# Redesigning a minibinder against a DUF5082 domain-containing protein

Our target is a DUF5082 domain-containing protein from Bacillota: MDSVSETVKTESIQSLQSTIRKMEKGLAQMAGKGTNTTLIEKRLRAVRAGLAVLESAWNQQAPPYGHEALAEARDVLRGMMPSIEKAYANSTAGSPQRTLLERRLTSLKLAIQELDDFLEGRCRAKVN

Our starting binder has 63 residues: MSEEEKAKDEFFKTYKEVKKKFKGNKKKIKQADNALMNLYLVEDPDDPESIKKVEKKMKKLLK

Backbone model:
Amino acid sequence: MDSVSETVKTESIQSLQSTIRKMEKGLAQMAGKGTNTTLIEKRLRAVRAGLAVLESAWNQQAPPYGHEALAEARDVLRGMMPSIEKAYANSTAGSPQRTLLERRLTSLKLAIQELDDFLEGRCRAKVN
Amino acid sequence: MSEEEKAKDEFFKTYKEVKKKFKGNKKKIKQADNALMNLYLVEDPDDPESIKKVEKKMKKLLK
Repeated sequence: MDSVSETVKTESIQSLQSTIRKMEKGLAQMAGKGTNTTLIEKRLRAVRAGLAVLESAWNQQAPPYGHEALAEARDVLRGMMPSIEKAYANSTAGSPQRTLLERRLTSLKLAIQELDDFLEGRCRAKVN
Repeated sequence: MSEEEKAKDEFFKTYKEVKKKFKGNKKKIKQADNALMNLYLVEDPDDPESIKKVEKKMKKLLK
């Protein structure tokens, strides 16, 4: 039980870090092609915030983000889920892509849950 | 120029074409934006075959 939980934590952090790296690459390539980067910038901020709250929760630290930024991140990550869930449902059983998508969905769900917990409980006890 | 770069050039041409053709159509624009994000979050942006696959899905929006 504990080792499975620690394994999921490690895999989730690694998956979010990989997502950030891929989105940073995408941002640079979109900018280089003269493409509007507003969407990917918003999503990149959300994934970074999600990683930060997971690391904060699991390392007992406060995230370096304000309440408004965390609320936006939660909404953005929730908006990203349907497209990834559809891709997962359409992926071939046993394929490497399906494994990648499963890890990505798991990490994002954990980040969203922690954002929910933080916004609903921890932060509001110490306004001011 | 690498196969990856050539595929990306074609991909972004298609993306811009969809955005131009469907200016003001929120549903089609969101579909194109989601396809672009799927390249980086679902597929492999370093793989020319993945880039071409997502481009084909975007081209269906032009029909």

The site is mostly helical. Target residues such as Met23, Met30, Leu39, Ile40, Ala87 and Leu101 offer nonpolar surface, with Lys25, Gln29, Lys33, Arg43 and Arg104 as polar partners. The binder meets them with two helices and a loop.

Every structure and outcome here is a model's prediction, plausible but untested by experiment. Each round modifies the best design so far, which we call the incumbent.

## Round 1: D9S

Against the target, the D9S variant is predicted to perform worse than the incumbent. Binder Asp9, in helix 1, forms a salt bridge with target Lys33. Serine lacks that charge, a plausible cause, although the model cannot place this variant reliably.

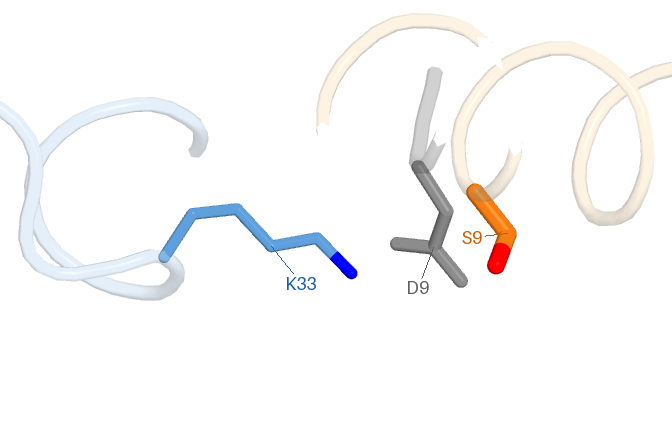
D9S beside target Lys33, with the old side chain gray, the new one orange and target residues blue. Each close-up shows one of several predicted models, with close polar atoms joined by dashes; the text counts only contacts that most of the models share.

## Round 2: F12I and V42M

The thing to know about F12I with V42M is that the pair greatly weakens the predicted interaction. Binder Phe12 lies against target Met30 and Lys33, and binder Val42, in helix 2, against target Ala87 and Leu101. The replacements remain hydrophobic, so shape may matter, but we have no trustworthy pose and cannot divide the blame.

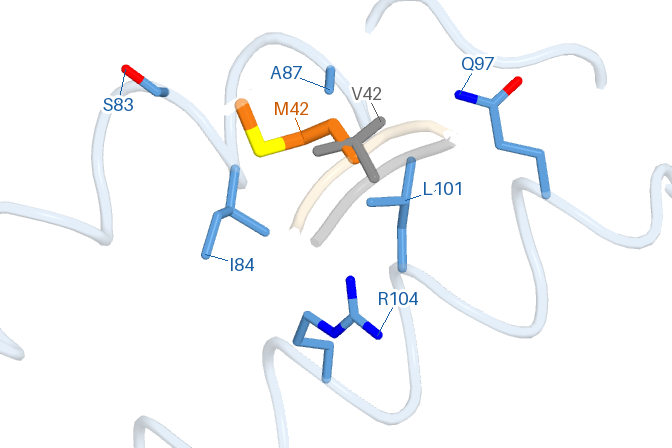
V42M among target Ile84, Ala87, Gln97 and Leu101.

## Round 3: L41Y

With L41Y in place, predicted binding falls. Binder Leu41, in helix 2, touches target Met23, and its backbone hydrogen-bonds to target Arg104. A rigid ring with a hydroxyl may fit poorly here, though the variant's position is too uncertain to tell.

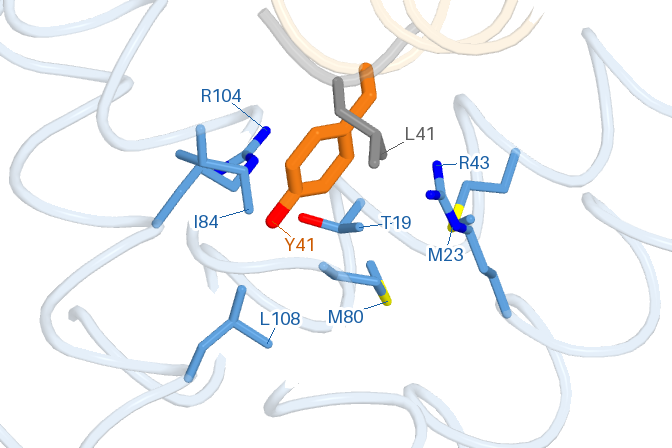
L41Y near target Met23, Met80 and Arg104.

## Round 4: L41A

The L41A variant also fares worse than the incumbent in the model. Alanine still reaches target Met23, but the bond to target Arg104 disappears and the binder shifts, losing contacts with target Gln29 and Lys33. Leucine may help seat the whole binder.

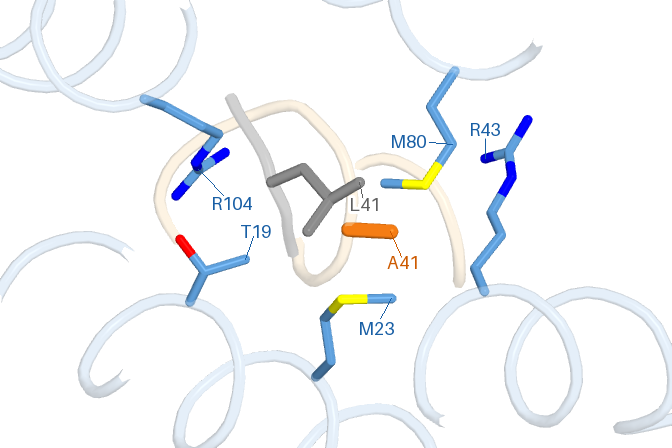
L41A near target Met23 and Arg104.

## Round 5: K30E

What matters about K30E is that it strengthens the predicted interaction. Neither side chain at this helix 2 position holds a steady target contact, and binder Asn38 actually loses its hydrogen bond to target Ser83, so contacts do not explain the gain. Added negative charge might suit a site rich in lysine and arginine. We carry K30E forward.

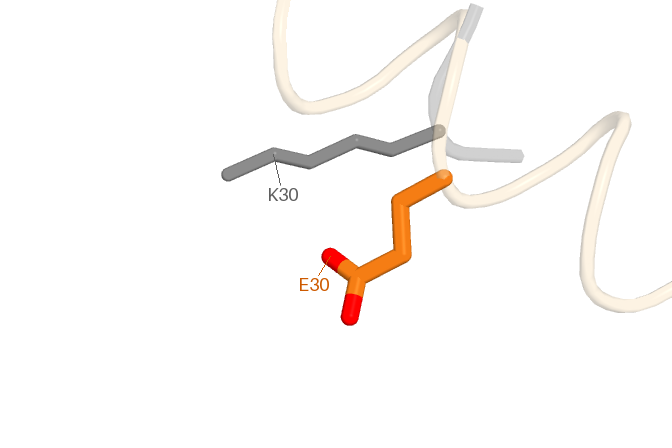
K30E, with no target residue close enough to draw.

## Round 6: L36F and L41I

With L36F and L41I in place, computed binding falls sharply. At binder position 36, in helix 2, phenylalanine touches target Met30 just as leucine does. Binder Ile41 keeps the backbone bond to target Arg104 and adds packing there and on target Ile84. Nothing in these contacts accounts for the drop, and neither substitution is isolated.

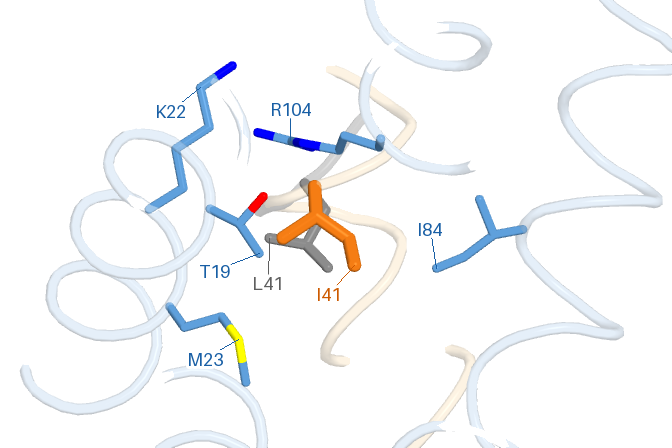
L41I near target Met23, Ile84 and Arg104.

## Round 7: K8T and M37A

Against the target, the variant with K8T and M37A is predicted to outperform the incumbent. In helix 1, binder Lys8 hydrogen-bonds to target Gln29, which threonine only grazes. In helix 2, binder Met37 rests on target Met23, Ile40 and Arg43, whereas alanine just brushes target Leu39 and Arg43.

Meanwhile, binder Glu4 gains a salt bridge with target Lys25, and binder Phe12 reaches target Gln29. Shorter side chains may let the helices settle differently. We cannot credit either substitution alone, and both go forward.

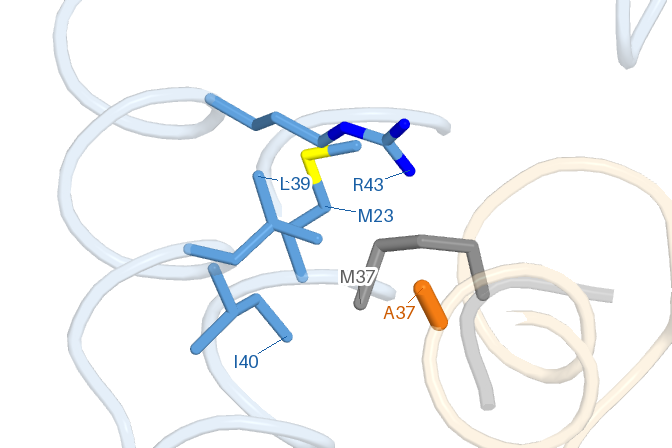
M37A near target Met23, Leu39, Ile40 and Arg43.

## Round 8: F12Y and E30K

The point about F12Y with E30K is that the pair leaves the predicted interaction about where it was. Binder Tyr12 covers the same target residues as phenylalanine: Gln29, Met30, Lys33 and Thr35. Binder position 30 still has no stable partner. The hydroxyl seems tolerated, but opposing effects could be cancelling. The incumbent stays.

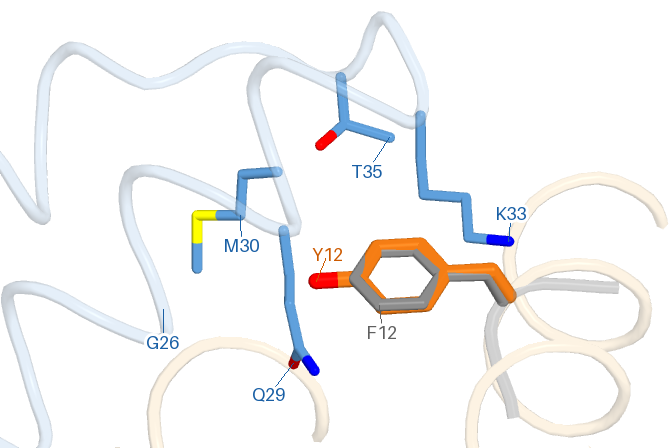
F12Y against target Gln29, Met30, Lys33 and Thr35.

## Round 9: Y15F and L41I

With Y15F and L41I in place, modelled binding declines. Binder position 15, in helix 1, touches target Thr35 with either ring. The incumbent's Leu41 now sits against target Met23, Met80 and Ile84, and isoleucine loses Ile84. Its branching near the backbone may be awkward, but we have only seen it paired with another substitution.

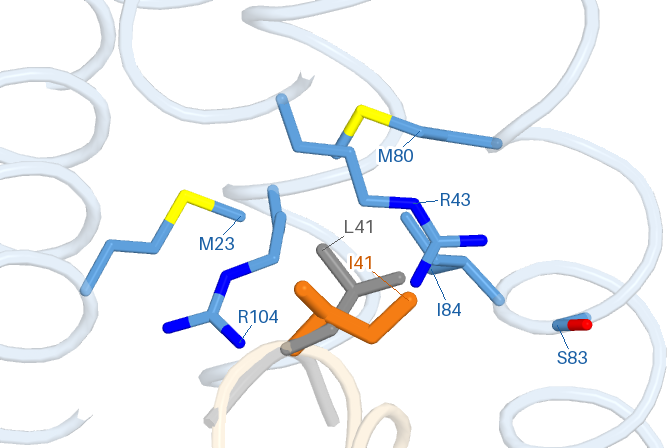
L41I near target Met23, Met80, Ile84 and Arg104.

## Round 10: L41G

The L41G variant is expected to perform worse than the incumbent. Glycine keeps the backbone bond to target Arg104 but gives up all of leucine's packing, and binder Asp9 and Lys16 let go of target Lys33. The backbone bond alone appears insufficient, and glycine may also loosen the helix.

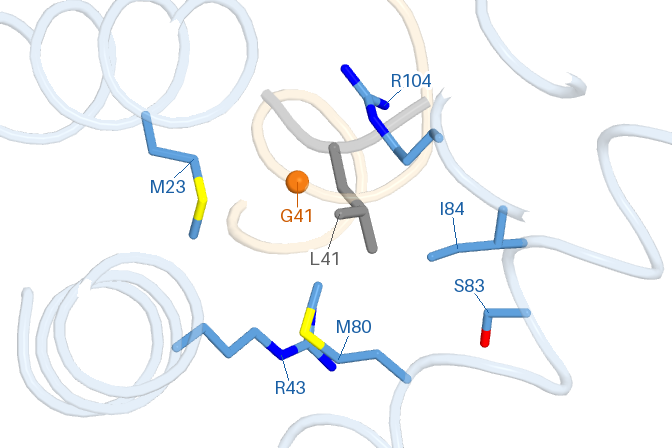
L41G near target Met23, Met80, Ile84 and Arg104.

## Round 11: L41W

The thing to know about L41W is that it weakens the predicted interaction. Tryptophan keeps leucine's partners, extends to target Thr19 and Leu108, and hydrogen-bonds to the backbone of target Met80. Next door, however, binder Val42 loses target Ala87 and Leu101. Since smaller and larger residues both fare worse, I infer that this patch favors leucine's size and shape.

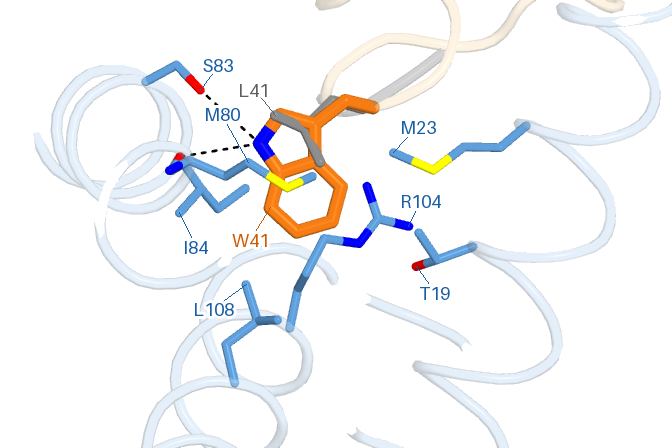
L41W among target Thr19, Met23, Met80, Ile84, Arg104 and Leu108.

## Round 12: E4F

With E4F in place, predicted binding drops. Binder Glu4, early in helix 1, pairs with target Lys25, while phenylalanine hardly reaches target Gln29. Binder Pro45 also loses its backbone bond to target Lys25. We have probably traded a useful charge for a ring with little to rest on.

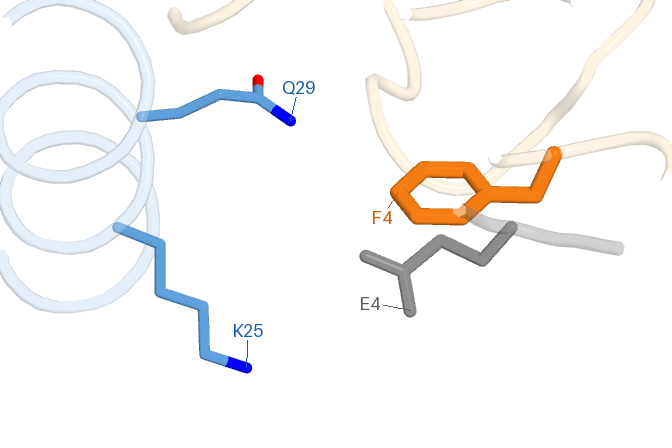
E4F near target Lys25 and Gln29.

## Round 13: A32L

Against the target, the A32L variant performs better than the incumbent in the model. Neither residue at this helix 2 position contacts the target consistently. Nearby, though, binder Asn34 and Asn38 gain hydrogen bonds to target Arg43, and binder Ala37 settles onto target Leu39. Leucine may act indirectly, by adjusting the binder's own packing. A32L joins the incumbent.

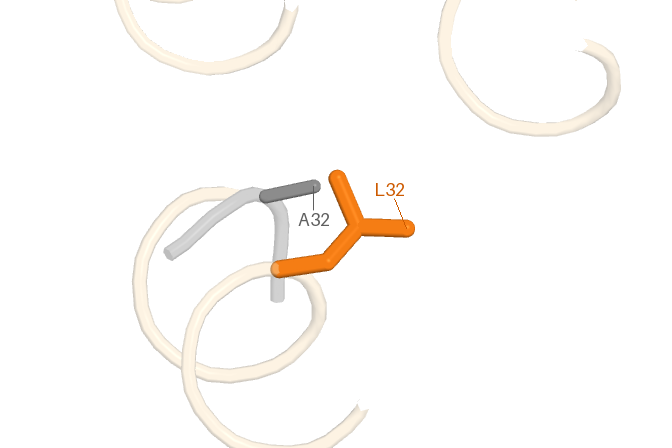
A32L, with no target residue near enough to show.

## Round 14: P45W

What stands out about P45W is that it greatly weakens the predicted interaction. Binder Pro45, in the loop, rests on target Lys22. Tryptophan instead hydrogen-bonds to target Gln29, while binder Tyr40 loses target Lys22 and binder Asn34 loses its bond to target Arg43. Proline's compact, rigid ring may keep the loop in a useful shape.

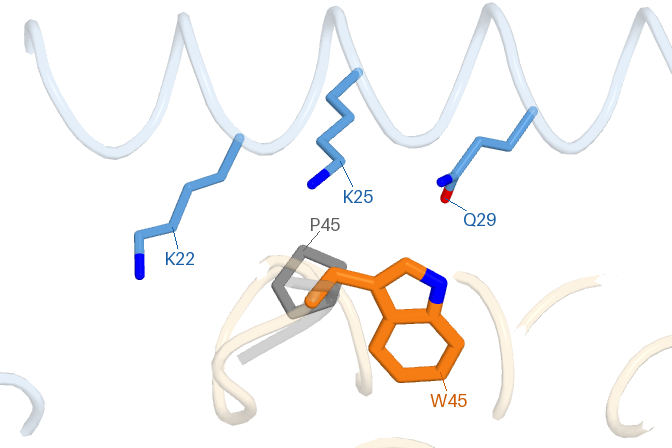
P45W near target Lys22, Lys25 and Gln29.

## Round 15: F12S and K16D

With F12S and K16D in place, computed binding falls steeply. Of the surface that binder Phe12 covers, serine retains only target Lys33, to which it hydrogen-bonds. Binder Lys16, also in helix 1, bonds to that residue's backbone, whereas aspartate scarcely touches it. Binder Asp9 loses its salt bridge too. Removing the ring is a plausible cause, but the substitutions come together.

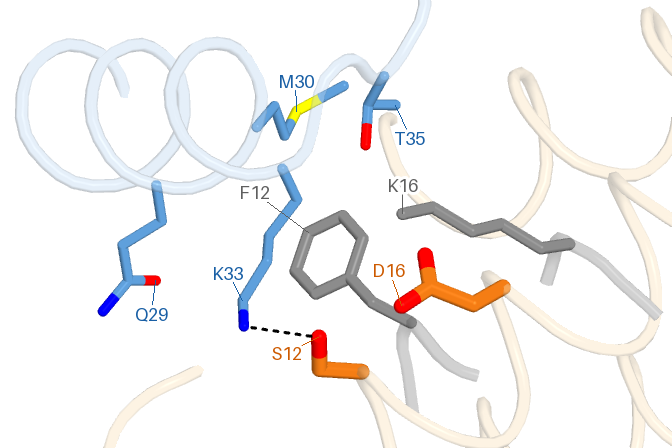
F12S and K16D near target Gln29, Met30, Lys33 and Thr35.

## Round 16: D33A

The D33A variant is predicted to do worse than the incumbent. Binder Asp33, in helix 2, only skims target Leu39, as does alanine. Elsewhere, binder Tyr40 loses target Lys22 while binder Asp44 gains a salt bridge to it. The contacts offer no clear explanation, though the lost negative charge may contribute.

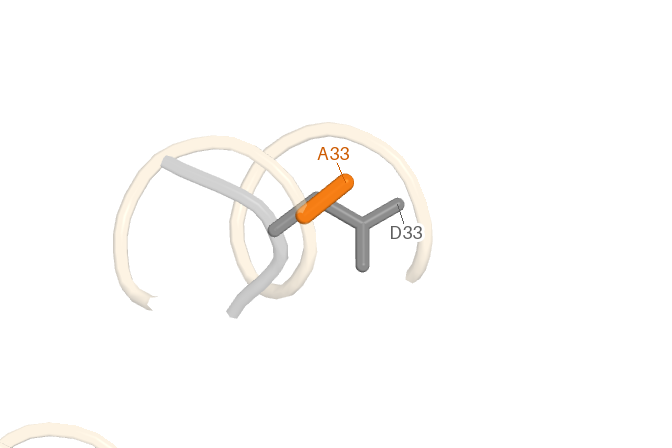
D33A, with no target residue within drawing range.

## The resulting design

The best design carries K8T, K30E, A32L and M37A. It is predicted to bind far better than the start, and its interface is modelled with confidence.

Its sequence is: MSEEEKATDEFFKTYKEVKKKFKGNKKKIEQLDNALANLYLVEDPDDPESIKKVEKKMKKLLK

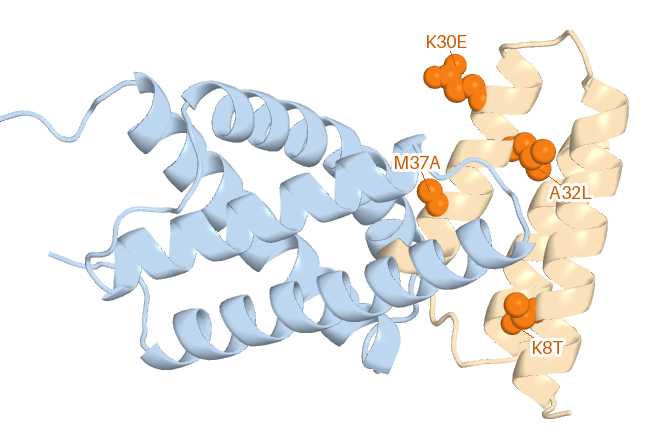
The whole final complex, with the target pale blue, the binder pale orange and the changed side chains as orange spheres.

## What this target wants

The predictions favor closely fitted hydrophobic side chains. Binder Leu41 lies against target Met23, Met80 and Ile84, with its backbone bonded to target Arg104, and binder Val42 meets target Ile84, Ala87 and Leu101. An aromatic ring at binder position 12 appears to suit target Met30 and its neighbors. Binder Tyr15, Leu36 and Tyr40 extend the packing, though none is tested alone.

Around these, the model favors acidic residues at binder positions 4 and 9, facing target Lys25 and Lys33, and proline at binder position 45, against target Lys22. Binder Asn34 and Asn38 supply hydrogen bonds to target Arg43. It also prefers the smaller binder residues Thr8 and Ala37 as a pair, along with Glu30, Leu32 and Asp33, which have little or no direct contact.

The predictions argue against shrinking or enlarging binder Leu41, removing the acids at positions 4, 9 or 33, or putting tryptophan in place of Pro45. Above all, they caution against judging a substitution by the contacts it adds, since what happens to its neighbors may matter as much.